A helical minibinder against a cofilin/tropomyosin-type actin-binding protein

The site on this eukaryotic cofilin/tropomyosin-type actin-binding protein mixes greasy and charged chemistry in a small space. One helix presents methionine, isoleucine and alanine right beside arginine and lysine, and the nearby amino terminus adds more hydrophobic surface. A binder has to cover the nonpolar groups without stripping water from charges that it cannot pair. The structures described here are predictions, and every outcome is computed from them rather than measured.

The target sequence is: MDIGIKVSDEVVQLWNELKIGKKYRWVIFTFSANLKEIIVEKKGEKDASYSSFLDELPPKDVRYAIYDYDFPMEDGTVRNKIVFVIWAPDVAPARRKMIITGSKVSLKNALPGVSVELQANDDADISEENMKTRCMKDVK

The starting binder, a 74-residue minibinder, is: SMREALLRIKAMLEEMFLALLREYEAVNREQERDKAKGRDGEGVRAYFDRQRQELEDKMMVIYRAHQRVLALLQ

The binder meets the site with two helices. From the first, Glu14 and Leu18 rest on the target's Met1 and Ile3 respectively, while Phe17, Leu21 and Tyr24 gather around the target's Arg95, Met98 and Ile99. From the second, Glu56, Met59, Met60, Tyr63 and His66 line the target helix between Ala94 and Met98. Each trial makes a substitution in the best design so far, called the baseline, and is compared with it.

Trial 1 changes Glu25 to Arg in the binder's first helix, where the glutamate just grazes the target's Leu35. The variant ranks far worse than the baseline and is dropped. The binder adopts a different pose, with Arg25 only brushing the target's Gln119 and Asn121. A plausible reason is that, in the original pose, the reversal would bring a positive charge toward an already basic part of the target.

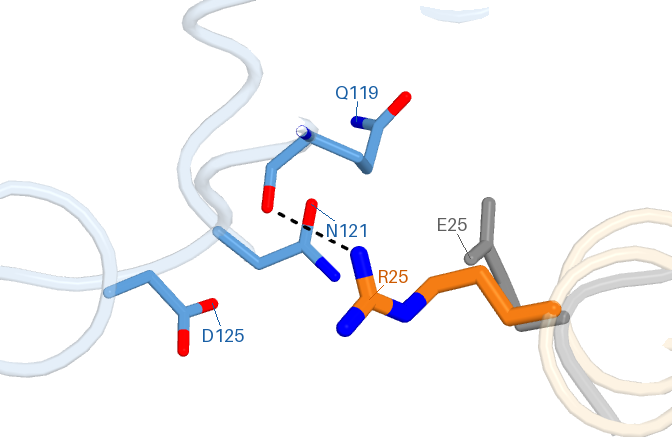
Glu25 to Arg, with the old binder laid onto the new pose, showing the old side chain in gray, the new one in orange and the target's Gln119, Asn121 and Asp125 in blue. Only one of the repeated predictions is pictured each time, with dashes for its possible hydrogen bonds; the discussion ignores those that don't recur across predictions.

Trial 2 changes His66 to Leu in the binder's second helix. The histidine lies against the target's Met98. This design scores below the baseline, so histidine stays. Leu66 finds no lasting contact with the target. Although leucine is generally a good partner for methionine, its branched shape may fail to reach a surface that the flat imidazole ring can meet.

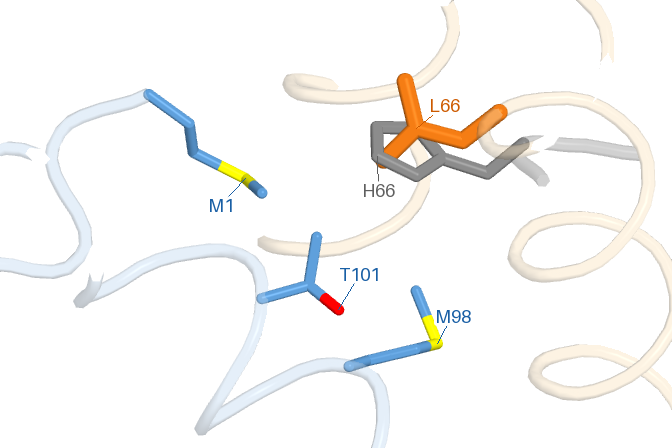
His66 to Leu, shown with the target's Met1, Met98 and Thr101.

Trial 3 takes the binder's Tyr63 to Gln, one turn back along the same helix. The tyrosine rests on the target's Lys97 and Met98. The result ranks far worse, and the baseline is kept. The variant cannot be placed on the target with confidence, so its contacts are unknown. The aromatic ring probably supplies a broad face for the methionine and the lysine's carbon chain, which a smaller, polar amide cannot replace.

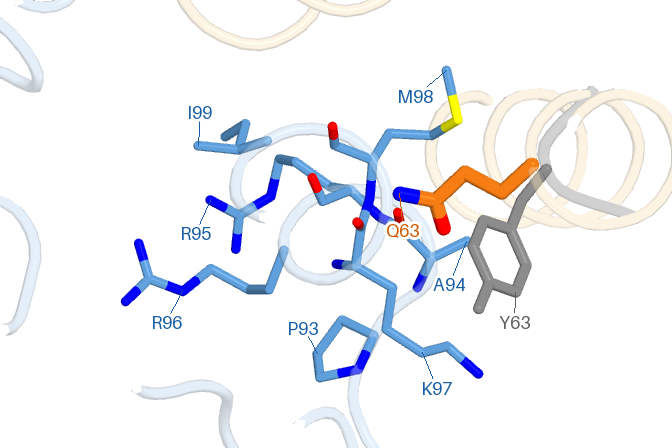
Tyr63 to Gln, with the variant laid onto the earlier design's pose beside target residues Pro93 through Ile99.

In trial 4 the substitution is Glu56 to Arg, at a second-helix position where the binder forms a salt bridge with the target's Arg95. It scores far below the baseline and is discarded. No reliable pose emerges for the variant. The likely cause is electrostatic, since the substitution removes a partner for Arg95 and puts a bulky group of like charge in its place.

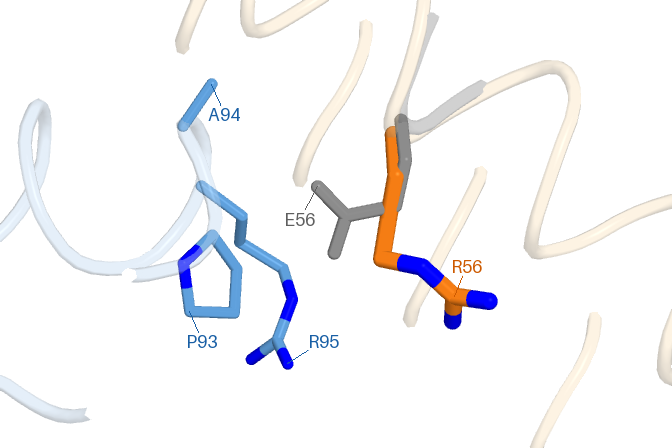
Glu56 to Arg, with the variant laid onto the earlier design's pose near the target's Pro93, Ala94 and Arg95.

Trial 5 changes Lys10 to His, early in the binder's first helix, where the lysine makes only glancing contact with the target's Met1. The design ranks worse, and lysine is retained. His10 touches Met1 just as lightly, so the contacts do not explain the result. Histidine's weaker tendency to form a helix is one possible contribution.

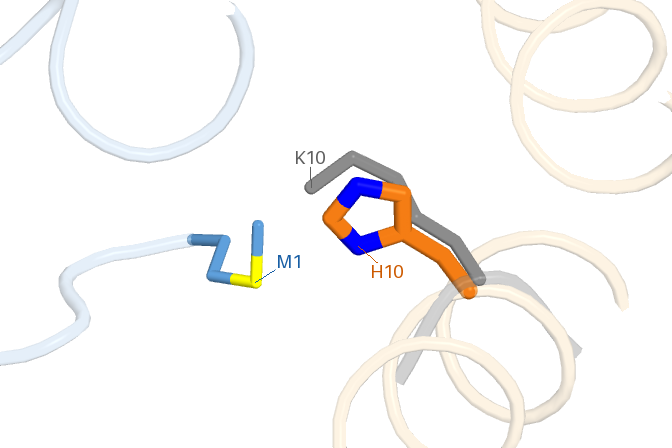
Lys10 to His, shown with the target's Met1.

Trial 6 changes Met59 to Ala in the binder's second helix. The methionine lies alongside the target's Arg95. The variant scores far below the baseline and is not kept. The pose shifts, leaving Ala59 against the target's Met98. The binder's Phe17 trades the target's Ile99 for Thr101, while its Glu14 and Leu21 come away from the target's Met1 and Arg95 respectively. The long methionine seems to fill a space that sets how the binder sits, which would explain why shortening it disturbs the other helix too.

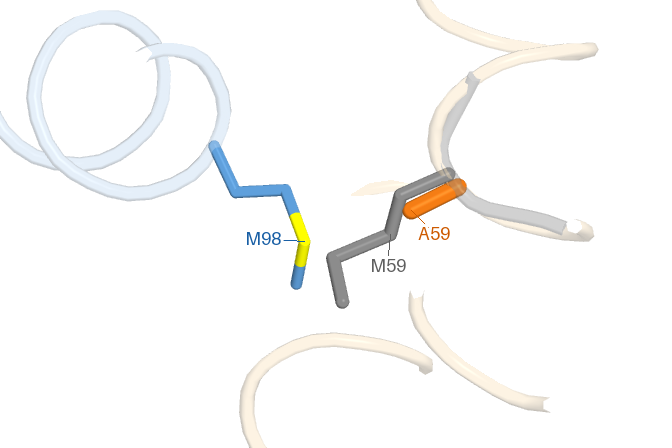
Met59 to Ala, with the old binder laid onto the new pose and the target's Met98 drawn.

Trial 7 changes the neighboring binder residue, Met60 to Glu. The methionine sits against Ala94 in the target helix. This design ranks better and becomes the baseline, carrying Glu60 forward. The glutamate still rests on Ala94 and forms no new salt bridge, so the contacts alone do not account for the gain. Alanine can cover little of a long side chain, and a residue with a carbon stem and a water-friendly tip may suit that setting better than methionine.

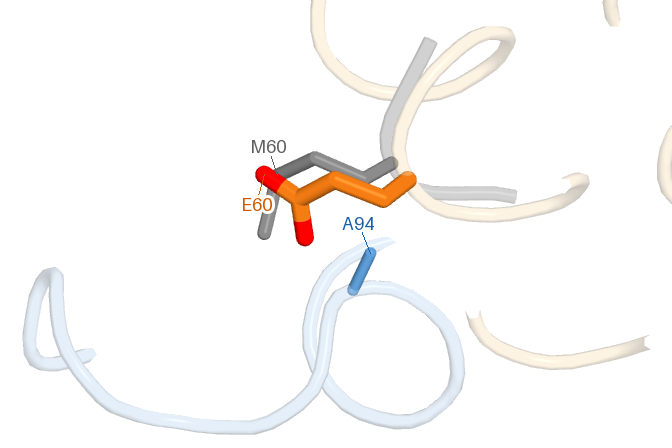
Met60 to Glu, shown with the target's Ala94.

Trial 8 changes Leu21 to Asp in the binder's first helix, where the leucine leans on the target's Arg95 and Ile99. The variant scores above the baseline and replaces it, so Asp21 joins Glu60. The aspartate gives up the leucine's nonpolar contacts and forms a salt bridge with Arg95. Elsewhere, the binder's Glu25 also pairs with Arg95, and its Phe17 reaches the target's Met1. In exchange, Arg95 loses its salt bridge to the binder's Glu56 and its hydrogen bond to the binder's Tyr24, and the binder's Tyr63 loses a contact with the target's Ala94. The arginine's charged tip apparently moves to an acidic site on the first helix, where it may be better satisfied than it is beside a leucine.

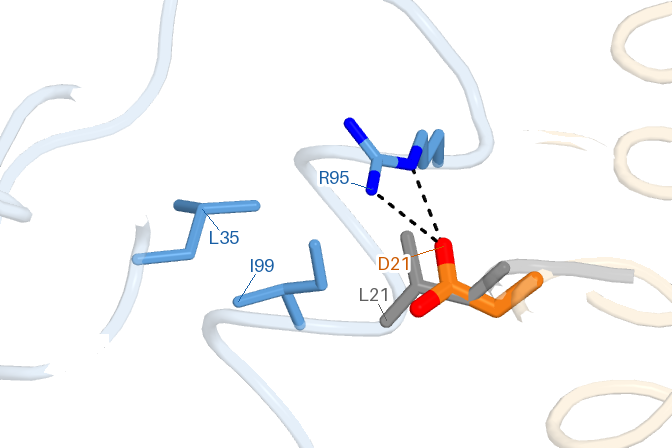
Leu21 to Asp, shown with the target's Leu35, Arg95 and Ile99.

Trial 9 takes the binder's Glu25 to Ile, now that the glutamate forms a salt bridge with the target's Arg95. The design ranks about level with the baseline, which stays as it is. Ile25 only skims the arginine. The salt bridge therefore looks dispensable, perhaps because Asp21 remains to balance the charge. Together with trial 1, this suggests that a neutral residue here is easier to accept than a positive one, although the two trials start from different baselines.

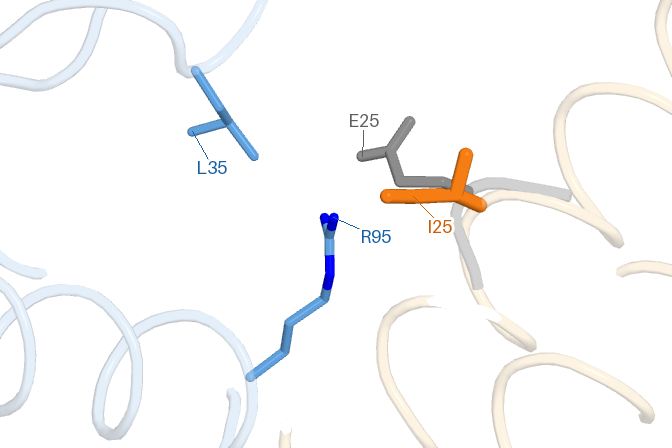
Glu25 to Ile, shown with the target's Leu35 and Arg95.

Trial 10 changes Ala26 to Gly, at a position on the binder's first helix that has no consistent contact with the target. The ranking is essentially unchanged, and alanine stays. Gly26 likewise remains clear of the target. Glycine usually makes a helix less stable, but any such cost does not show in this comparison.

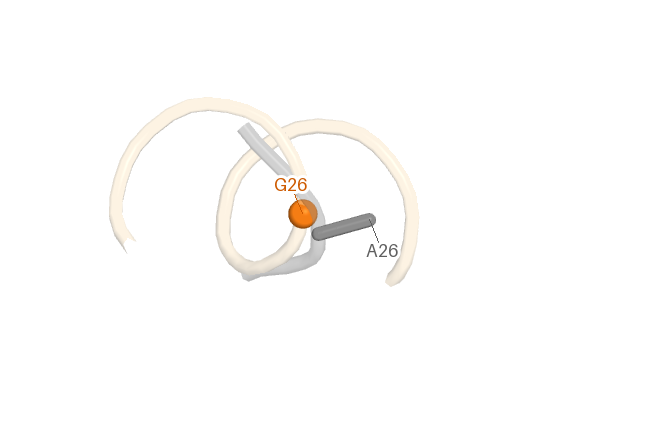
Ala26 to Gly, with no target residue close enough to be drawn.

Trial 11 changes the binder's Glu56 to Asp. In the current baseline, the glutamate hydrogen-bonds to the backbone of the target's Ala94 and Arg95. The variant scores about the same and is not adopted. Asp56 keeps those bonds and also settles against the target's Pro93 and Ala94. Backbone amide groups at the start of a helix lack partners within that helix, and a carboxylate of either length seems able to serve them.

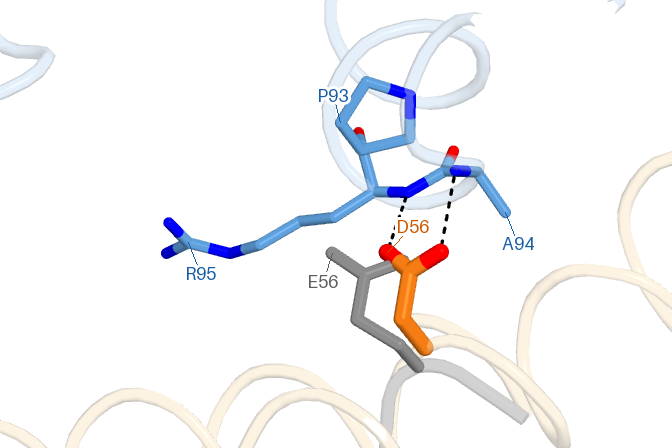
Glu56 to Asp, shown with the target's Pro93, Ala94 and Arg95.

In trial 12 the substitution is Glu60 to Arg, reversing the charge of the binder residue that rests on the target's Ala94. The two designs rank about equally, so Glu60 remains. Arg60 also lies against Ala94, and the binder's Glu56 gains close contact with the target's Pro93 and Ala94. This argues against negative charge as the source of the gain in trial 7. A preference for a long side chain with a polar end would fit both results.

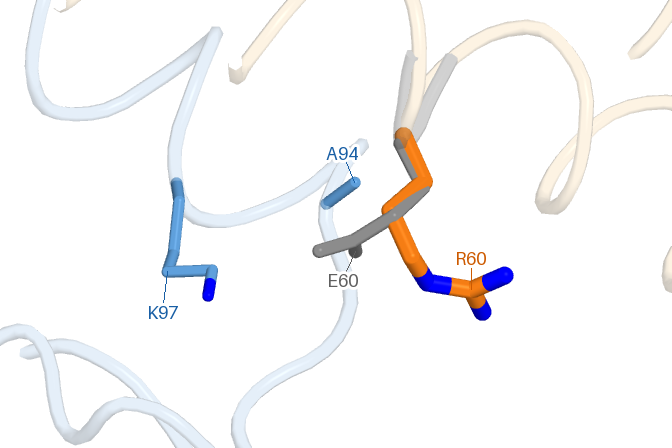
Glu60 to Arg, shown with the target's Ala94 and Lys97.

Trial 13 changes Glu56 to Gln, removing the charge from the binder side chain that bonds to the backbone of the target's Ala94 and Arg95. It scores on a par with the baseline, and glutamate is kept. Gln56 makes the same hydrogen bonds. With Arg95 paired on the binder's first helix, this position appears to need only a hydrogen-bond acceptor. Glutamate, aspartate and glutamine all offer one, whereas the arginine side chain of trial 4 does not.

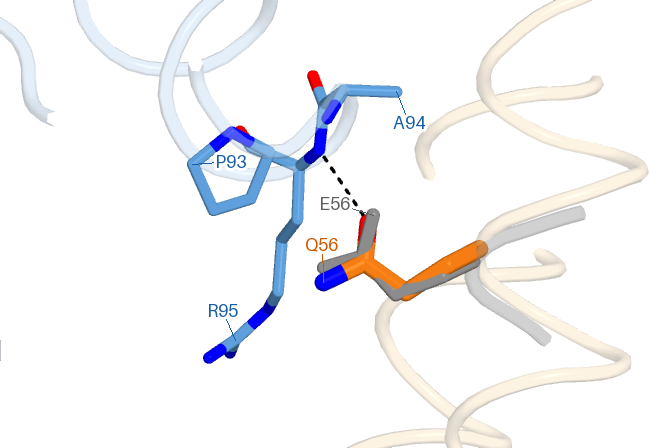
Glu56 to Gln, shown with the target's Pro93, Ala94 and Arg95.

Trial 14 takes Leu18 to Glu in the binder's first helix, where the leucine covers the target's Met1 and Ile3. The design ranks about the same, leaving the baseline in place. Glu18 makes only faint contact with either residue. Close packing at this spot seems to add little, possibly because the target's amino terminus is a flexible edge of the site.

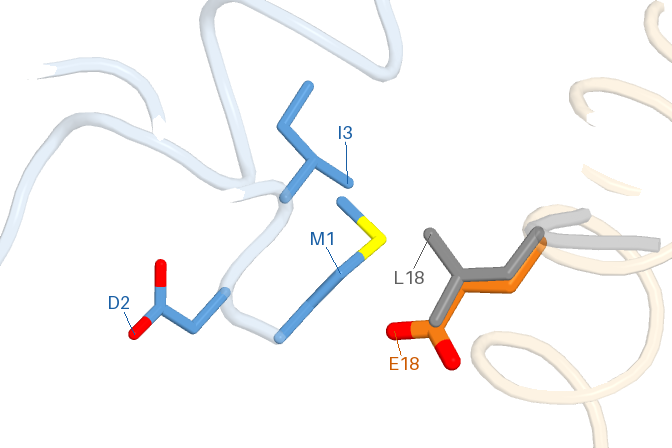
Leu18 to Glu, shown with the target's Met1, Asp2 and Ile3.

Trial 15 changes Tyr24 to Glu, also in the binder's first helix. The tyrosine lies against the target's Arg95. The variant scores below the baseline and is set aside. Glu24 does form a salt bridge with Arg95, but that apparently fails to make up for the ring. With the binder's Asp21 and Glu25 already nearby, another acid may crowd like charges together while removing a flat surface that suits arginine.

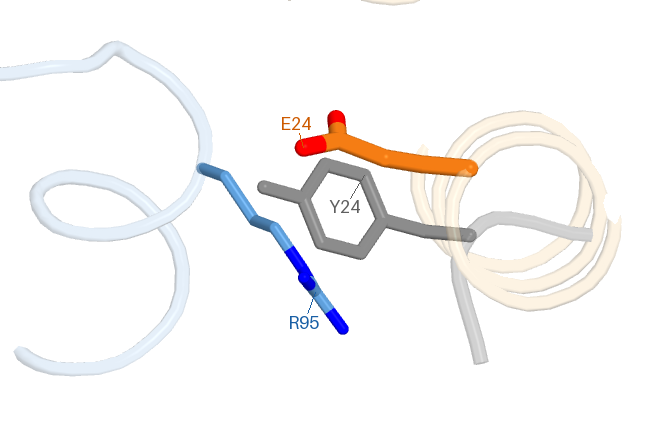
Tyr24 to Glu, shown with the target's Arg95.

Trial 16 changes the binder's Tyr63 to Lys, where the ring still rests on the target's Lys97 and Met98. This design ranks far worse, and tyrosine stays. The prediction yields no trustworthy placement for the binder. Repulsion from Lys97 may contribute, but neutral glutamine also scores far below its baseline in trial 3, so loss of the aromatic ring is the simpler explanation for both.

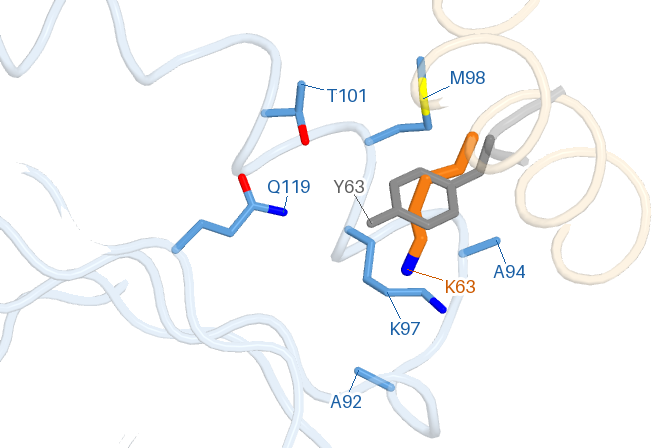
Tyr63 to Lys, with the variant laid onto the earlier design's pose among the target's Ala92, Ala94, Lys97, Met98, Thr101 and Gln119.

The best design overall carries Met60 to Glu and Leu21 to Asp. It ranks far better than the starting binder, and its interface is predicted with confidence. Its sequence is: SMREALLRIKAMLEEMFLALDREYEAVNREQERDKAKGRDGEGVRAYFDRQRQELEDKMEVIYRAHQRVLALLQ

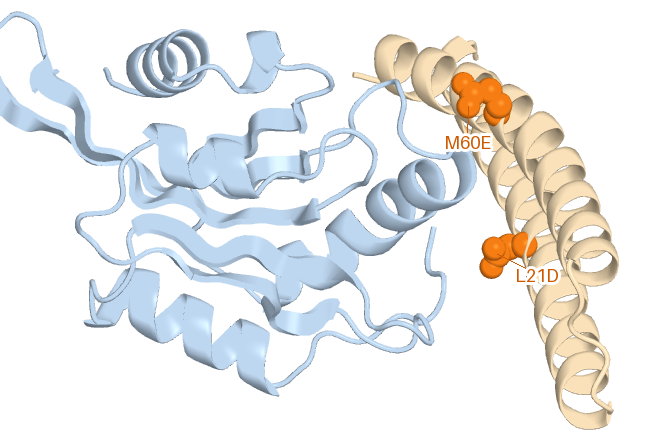
The whole final complex, with the target in pale blue, the binder in pale orange and the side chains that differ from the start as orange spheres.

The predictions favor a binder that gives the target's Arg95 both a countercharge and close packing, with aspartate at binder position 21, an aromatic ring at 24 and a long nonpolar side chain at 59. They also favor rings over the target's Met98, above all the binder's Tyr63 and to a lesser degree His66. The binder's Phe17 sits centrally on the hydrophobic patch, though no trial tests it. Position 56 appears to want a hydrogen-bond acceptor for the target backbone, and position 60 a long polar side chain of either charge, while positions 18, 25 and 26 allow some latitude once Asp21 is present. The changes to avoid are arginine at 25 or 56, histidine at 10, shortening Met59 to alanine, and giving up the rings at 24, 63 or 66, even where the replacement offers a new salt bridge.